User: My target is an M15 family peptidase from Hyphomicrobiales, and my starting design is an 80-residue minibinder.

Target: MTDYANGGLRQYLAAITDRKFCEGVKYSDQQLRADRAGAHPDVIEFGRLLVKRMRRLNVPMYEHCMWRTMADQQAAYVLGNSKAKPGQSPHNFGCAVDVIHGVRGWQLSAAQWSIVGHVGKELAAQRGFKMIWGGDWKFYDPAHWELTEWRAKKIERIG

Starting design: SDLERRLYALLDSPDIAVFEAAAAGLARIDPEGLADSPIINRLFEAATRAGTPEAQRERTNIFWKYFFNRVLSLIPDDDD

Modelled complex:
Amino acid sequence: MTDYANGGLRQYLAAITDRKFCEGVKYSDQQLRADRAGAHPDVIEFGRLLVKRMRRLNVPMYEHCMWRTMADQQAAYVLGNSKAKPGQSPHNFGCAVDVIHGVRGWQLSAAQWSIVGHVGKELAAQRGFKMIWGGDWKFYDPAHWELTEWRAKKIERIG
Amino acid sequence: SDLERRLYALLDSPDIAVFEAAAAGLARIDPEGLADSPIINRLFEAATRAGTPEAQRERTNIFWKYFFNRVLSLIPDDDD
């Protein structure tokens, strides 16, 4: 299949697969990274299923962030890592999840991110989750997924 | 086929509407396209040749609009 070696879909996908990492302890520990407790149930299930579908491709995605506290949001805003002030991010209300690569972090190409994004979009369509992907935004945020109309769906963190 | 070759030539157009028309046309002439199909790989490669990351994202989104179910249909969606 030499005709397909010049940057075809197979090549972009192969570059982000890592079956051995997926089977390792570091990847298992990464599954514990995000604080999920009490977040919107669709966000919890979406994140779980997106990671699971990517794992079947041997692409070790994981949930890097779900809840973000107001203090953490302020820190992210000050550092330029988020445009949202505290109380203006869906992460502050259990309405968003960031999904990144266990080896490469955020360092996927636009084409590679499109694989993850479109697996997520198909998942959302099949399961009826109302999700928005940050990879479609002018301010490109390809790890980020949030509920549509999340401001009407806020969960106030208790404890 | 000669139609397929003409559609491939349109993939290099700088006009996104022309690129999308070509992608839609390729989807119609390859109804059995699977993940290893030459049409699918050629189209994805053409989308990634766009000169800026923004243009690449726009073109790969069009690729997935027309080909997602054919490319990833082999991935088990066993959610259990």
């Amino acid at each position: 299949m030499t005709d397909y070696a010049n940057g075809g879909l197979r090549q972009y996908l192969a570059a982000i697969t890592d079956r051995k990492f997926c089977e390792g302890v570091k990847y298992s520990d990464q599954q514990l990274r995000a604080d999920r407790a009490g977040a919107h149930p669709d966000v919890i299930e979406f994140g779980r299923l997106l990671v699971k579908r990517m794992r079947r491709l041997n692409v070790p995605m994981y949930e890097h962030c779900m809840w973000r506290t107001m203090a953490d949001q302020q820190a992210a805003y000050v550092l330029g890592n988020s445009k949202a002030k505290p109380g203006q991010s869906p992460h502050n209300f259990g309405c968003a999840v960031d999904v990144i690569h266990g080896v490469r972090g955020w360092q996927l190409s636009a084409a590679q991110w499109s694989i993850v994004g479109h697996v997520g979009k198909e998942l959302a369509a099949q399961r009826g989750f109302k999700m928005i992907w940050g990879g479609d935004w002018k301010f490109y945020d390809p790890a980020h997924w949030e509920l549509t109309e999340w401001r009407a769906k806020k969960i106030e963190r208790i404890g | 086929s000669d139609l397929e070759r003409r559609l491939y030539a349109l993939l290099d157009s700088p006009d996104i509407a022309v690129f999308e028309a070509a992608a839609a046309g390729l989807a119609r002439i390859d109804p059995e396209g699977l993940a290893d199909s030459p049409i699918i790989n050629r189209l994805f490669e053409a989308a990634t040749r766009a000169g800026t990351p923004e243009a690449q994202r726009e073109r790969t989104n069009i690729f997935w609009k027309y080909f997602f179910n054919r490319v990833l249909s082999l991935i088990p969606d066993d959610d259990d």

How does the binder sit?

Reply: All structures and binding changes here are computed, not measured. The binder's Phe44, on helix 3, and Trp64, on helix 4, cover a largely nonpolar patch around target Leu9, Tyr12 and Ile115. Its acidic tail lies against target Lys52, Arg53, Arg56 and Arg127.

User: In the first step, binder Arg57 on helix 4 rests against target Tyr140, and binder Asn69 on helix 5 grazes target Glu122. Is the Arg57Leu + Asn69Leu variant a stronger or weaker binder than the start?

Reply: Weaker, by prediction, so the start remains the running best. The variant has no reliable placement on the target, and this step alone cannot separate the two mutations.

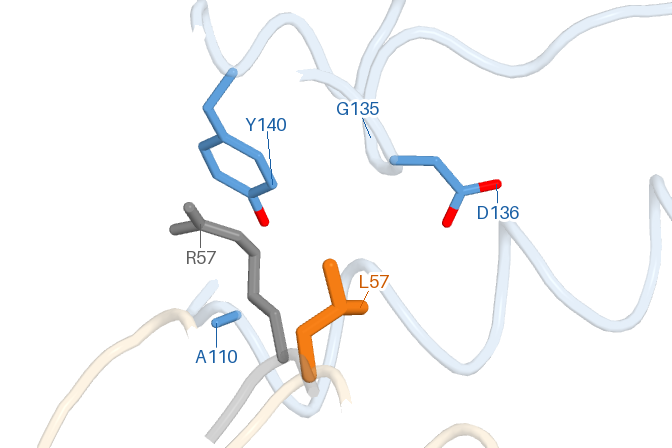
Binder Arg57Leu near target Ala110, Gly135, Asp136 and Tyr140, with the old side chain gray, the new one orange and target residues blue. Each close-up shows one of several predicted models, with close polar atoms joined by dashes; some don't hold up in repeat predictions, and the text doesn't count them.

User: Binder Asp36, in a loop, forms a salt bridge with target Arg10. What's the likely effect of Asp36Leu?

Reply: Likely a loss in predicted binding, with the binding mode left uncertain. Leucine cannot pair with arginine's charge, which suggests the bridge helps hold the binder in place.

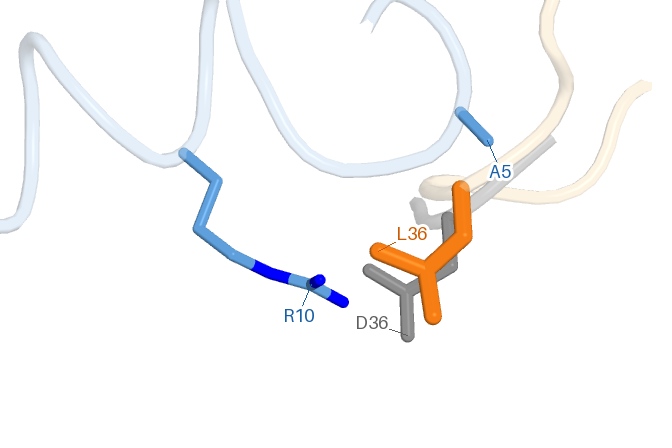
Binder Asp36Leu with target Ala5 and Arg10.

User: Back to binder Arg57 and its contact with target Tyr140. How should Arg57Leu alone be ranked against the running best?

Reply: Below it in predicted binding, again without a dependable pose. So this mutation is harmful even without Asn69Leu. Leucine may lack the reach and the flat, charged tip that suit arginine to an aromatic neighbor.

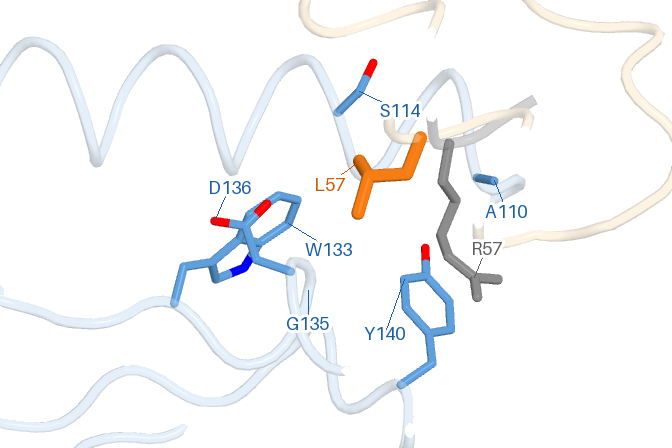
Binder Arg57Leu with target Trp133, Gly135, Asp136 and Tyr140.

User: Binder Phe44 nestles among target Gly8, Leu9, Tyr12 and Ala111. Is Phe44Leu an upgrade?

Reply: No, a predicted downgrade, and its contacts cannot be assigned with confidence. Leucine is still hydrophobic, so the patch probably needs the breadth of the ring as well.

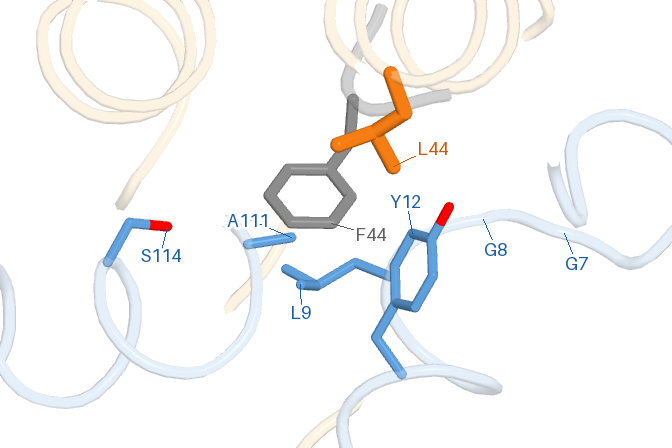
Binder Phe44Leu among target Gly8, Leu9, Tyr12 and Ala111.

User: Phe44Leu + Arg57Tyr changes both that ring and the binder's contact with target Tyr140. Tell me whether it leaves binding better or worse than the running best.

Reply: Worse, as modelled, with no convincing arrangement of the complex. Tyrosine does not rescue Phe44Leu, though its own effect is not isolated.

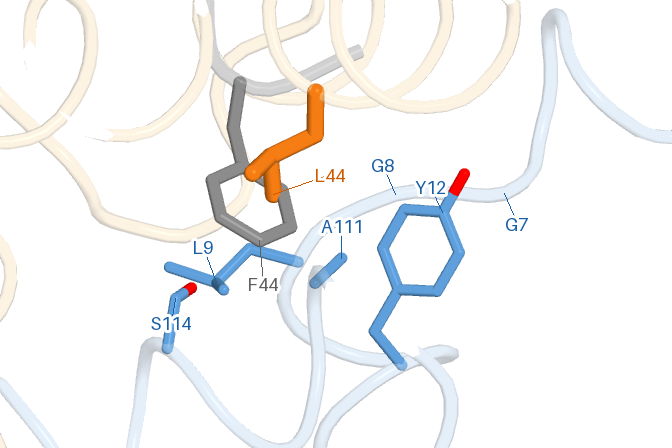
Binder Phe44Leu beside target Gly7, Leu9, Tyr12 and Ser114.

User: Should I prioritize Arg57Asp, which reverses the binder's charge beside target Tyr140, when choosing which binders to make?

Reply: No, deprioritize it; predicted binding falls. The pose is uncertain, but aspartate is probably too short to cover the tyrosine, and nearby target Asp136 may repel it.

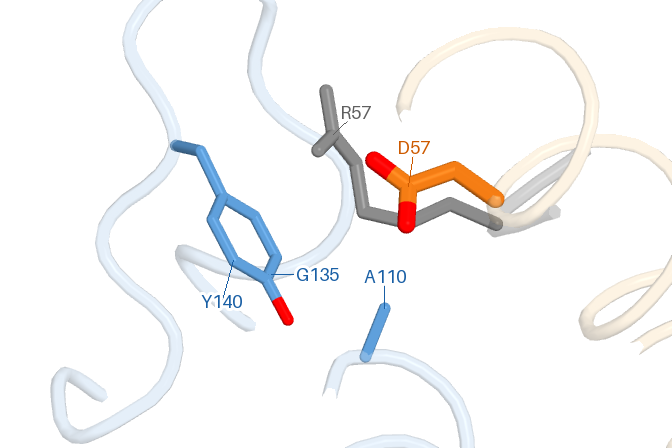
Binder Arg57Asp, laid onto the earlier design's pose, with target Ala110, Gly135 and Tyr140.

User: Binder Trp64 contacts target Leu9, Ser114, Ile115 and His118, and hydrogen-bonds to that serine. Is the Trp64His variant stronger or weaker than the running best?

Reply: It is expected to be weaker, and no trustworthy pose emerges. Histidine can form hydrogen bonds, but its small ring presumably covers too little of this surface.

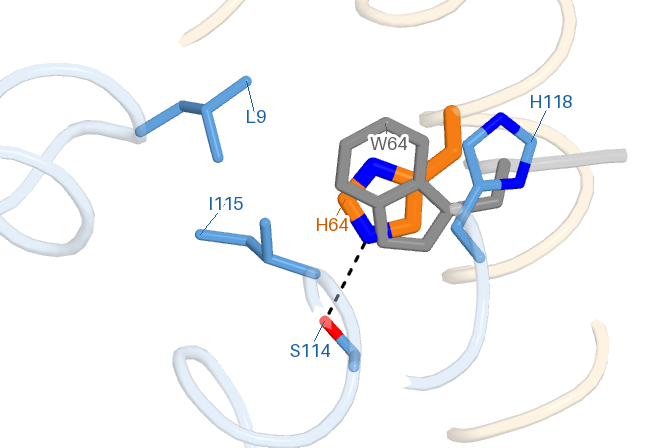
Binder Trp64His with target Leu9, Ser114, Ile115 and His118.

User: What's the likely effect of Trp64Gln, replacing the same ring against target Ile115 and His118?

Reply: Likely a loss, according to the prediction, which cannot place this variant securely. Glutamine keeps a hydrogen-bond donor, so a donor without the broad ring seems insufficient.

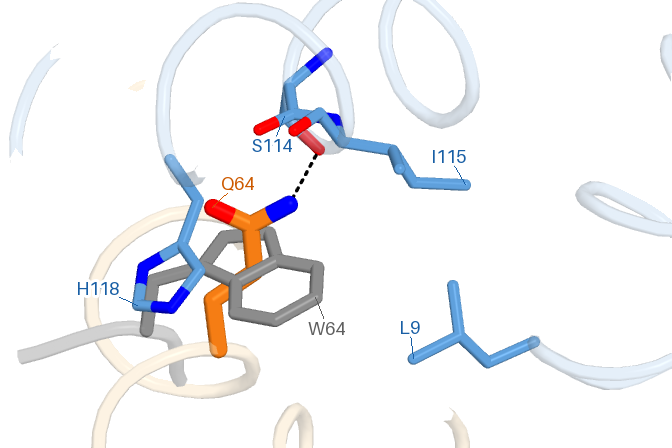
Binder Trp64Gln with target Leu9, Ser114, Ile115 and His118.

User: Binder Phe68, in the loop before helix 5, lies against target His118, Val119 and Glu122. How should Phe68Tyr rank against the running best?

Reply: Level with it in predicted binding, so it is not kept. Tyrosine only brushes target Glu122. Binder Phe44 loses target Gly8, while binder Asp78 gains a backbone hydrogen bond to target Arg56. The original ring's packing may contribute little.

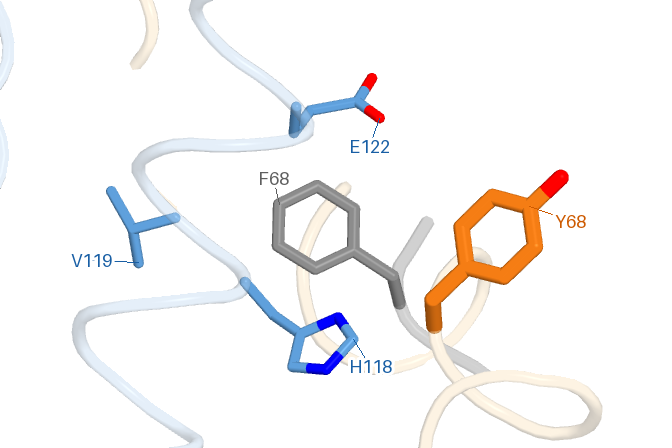
Binder Phe68Tyr with target His118, Val119 and Glu122.

User: Binder Thr48, on helix 3, touches target Tyr12. Is Thr48Ala an upgrade?

Reply: Yes, a large predicted upgrade, and it becomes the running best. Alanine still touches target Tyr12. Binder Phe44 now reaches target Ile115, binder Thr60 meets target Ala111, and binder Asp78 gains a backbone hydrogen bond to target Arg56, although binder Ile75 leaves target Leu57. A smaller, helix-friendly residue plausibly lets helices 3 and 4 settle closer to the target.

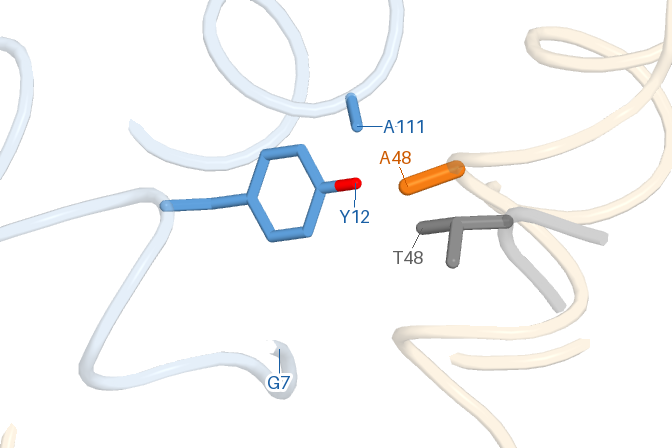
Binder Thr48Ala with target Gly7, Tyr12 and Ala111.

User: With Thr48Ala carried forward, binder Trp64 keeps its packing and its hydrogen bond to target Ser114. Does Trp64Phe leave binding better or worse?

Reply: Far worse, by prediction. Phenylalanine still meets target Ser114, Ile115 and His118, but loses target Leu9 and the hydrogen bond. Elsewhere, binder Thr60 bonds to that serine and binder Pro76 loses target Leu57. Tryptophan's combination of size and a ring NH appears to matter.

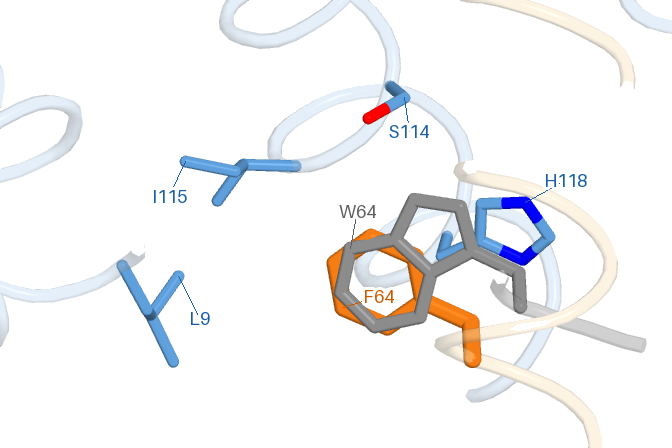
Binder Trp64Phe with target Leu9, Ser114, Ile115 and His118.

User: In the running best, binder Arg57 touches target Tyr140 and also hydrogen-bonds to the backbone of target Trp137. Should I prioritize Arg57Met?

Reply: No, deprioritize it; computed binding falls sharply. Methionine preserves the tyrosine contact but not the hydrogen bond, suggesting that arginine's charged, hydrogen-bonding tip matters beyond its length.

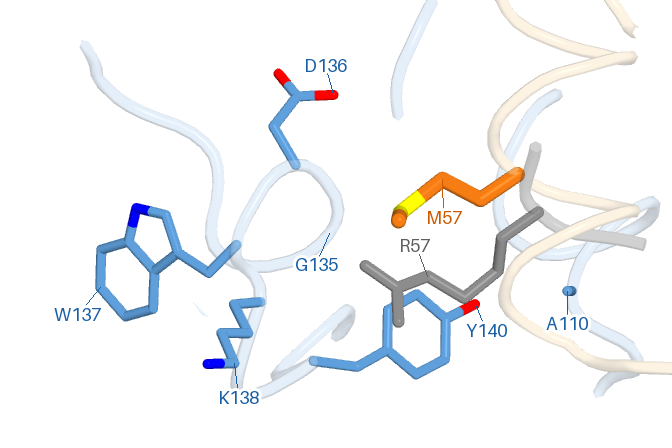
Binder Arg57Met with target Asp136, Trp137, Lys138 and Tyr140.

User: Binder Pro76, in the tail, now sits against target Arg53 and Leu57. Is the Pro76Trp variant stronger or weaker than the running best?

Reply: Weaker, as modelled. Tryptophan lies against target Arg53 and Arg56. Binder Trp64 gains a hydrogen bond to the backbone of target Ser114, but binder Asp79 loses target Leu49. Trading a compact, rigid residue for a bulky one may unsettle the tail, though the contacts give no clear explanation.

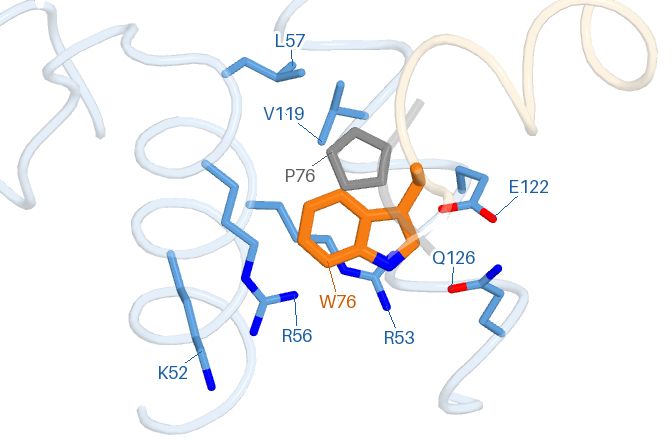
Binder Pro76Trp with target Lys52, Arg53, Arg56 and Leu57.

User: What's the likely effect of Trp64Gln now that Thr48Ala is present? The tryptophan still spans target Leu9, Ser114, Ile115 and His118.

Reply: A large predicted loss, with no credible pose. The gain from Thr48Ala apparently cannot make up for removing this ring.

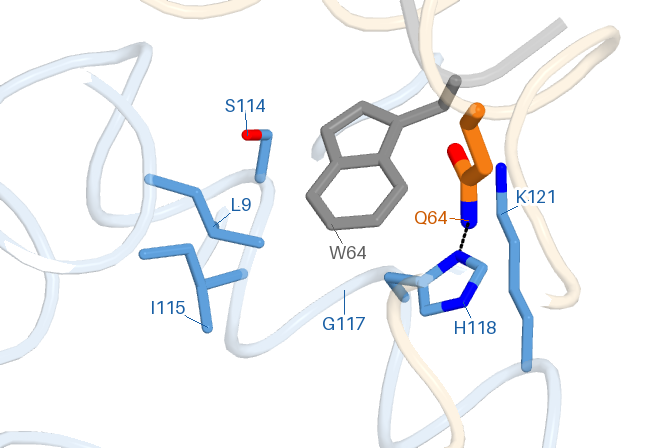
Binder Trp64Gln with target Leu9, Ser114, Ile115, His118 and Lys121.

User: Binder Thr60, on helix 4, touches target Ala111. Where should Thr60Leu rank against the running best?

Reply: Above it in predicted binding, so it joins Thr48Ala in the running best. Leucine spreads across target Ala110, Ala111 and Ser114, and binder Asp36 adds packing against target Arg10. The longer nonpolar side chain probably fills space over these small target residues.

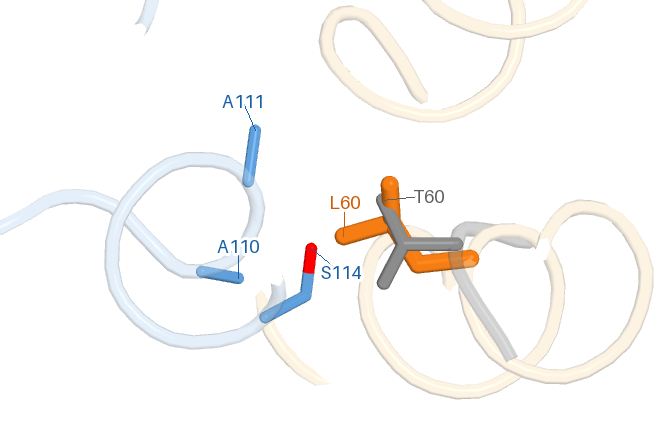
Binder Thr60Leu with target Ala110, Ala111 and Ser114.

User: Binder Phe68 now rests on target His118 and Glu122, while binder Arg70, on helix 5, has no consistent target partner. Is Phe68Pro + Arg70Ser an upgrade?

Reply: Yes, a large upgrade in the predictions, and both mutations are carried forward. The proline's backbone hydrogen-bonds to target His118, and the serine just skims target Leu9. Binder Trp64 adds a hydrogen bond to the backbone of target Ser114, binder Ile75 regains target Leu57, and binder Asp80 forms a salt bridge with target Arg53.

In exchange, binder Asp36 loses its packing against target Arg10, and target Gly8 loses its contact with binder Phe44 and its backbone hydrogen bond with binder Glu45. Proline may fix the loop in a favorable shape, but neither mutation is tested alone, so neither can take the credit.

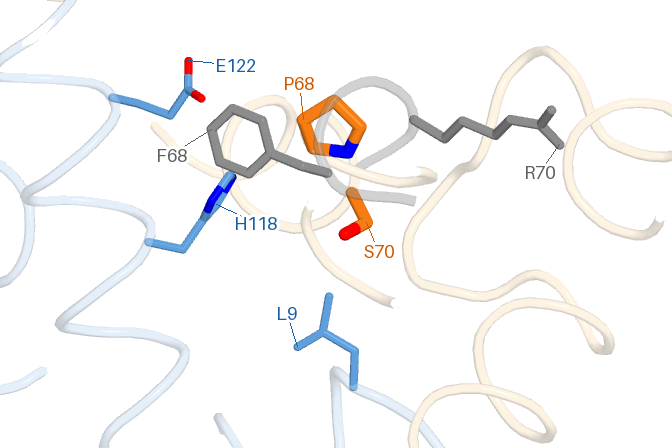
Binder Phe68Pro + Arg70Ser with target Leu9, His118 and Glu122.

User: Binder Ile40, on helix 3, contacts target Leu9. Binder Val71, on helix 5, lightly touches target Leu9, Leu13, Leu57, Ile115, His118 and Val119. Does Ile40Val + Val71Asp leave binding better or worse?

Reply: Worse, by prediction, so neither is kept. Binder Val40 scarcely reaches target Leu9. Binder Asp71 forms a salt bridge with target Arg10, but binder Asp36 loses its own. Binder Glu45 also loses target Gly7, and binder Leu72 loses target Glu122. The cost could come from a charge in mostly nonpolar surroundings, from thinner packing, or from both.

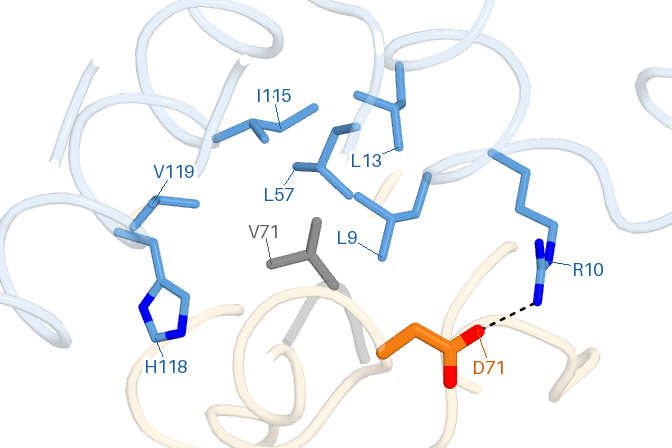
Binder Val71Asp with target Leu9, Arg10, Leu13, Ile115 and Val119.

User: Which design ranks highest overall?

Reply: The one carrying Thr48Ala + Thr60Leu + Phe68Pro + Arg70Ser. It is predicted to bind far better than the start, and its interface is modelled with confidence.

Final design: SDLERRLYALLDSPDIAVFEAAAAGLARIDPEGLADSPIINRLFEAAARAGTPEAQRERLNIFWKYFPNSVLSLIPDDDD

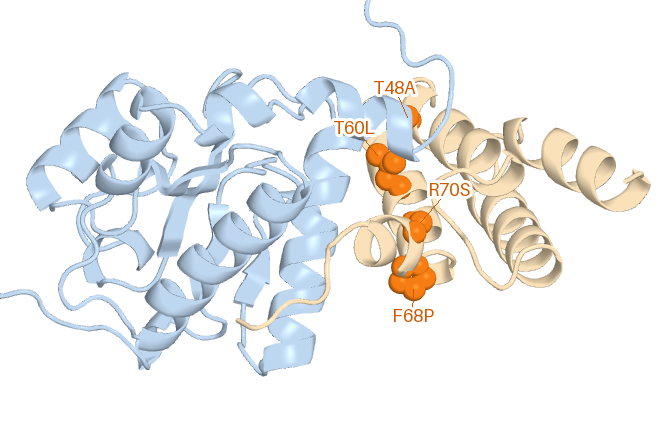
The whole final complex, with the target pale blue, the binder pale orange and side chains that differ from the start as orange spheres.

User: What does this target want from a binder?

Reply: The predictions favor large aromatics over target Leu9 and Ile115: phenylalanine at binder position 44, and tryptophan at 64, which also hydrogen-bonds to target Ser114. Beside them, they favor a small alanine at binder position 48 against target Tyr12, and leucine at 60 over target Ala110 and Ala111. Binder Pro68 and Ser70 are favored as a pair.

Around that core, they favor binder Asp36 opposite target Arg10 and binder Arg57 against target Tyr140. The binder's acidic tail pairs with target Arg53, Arg56 and Arg127, though no step tests those acids directly.

The predictions argue against shrinking either aromatic, removing the charge at binder position 36, removing or reversing it at 57, replacing binder Pro76 with tryptophan, or trimming binder Ile40 while placing an acid in the nonpolar surroundings of binder position 71.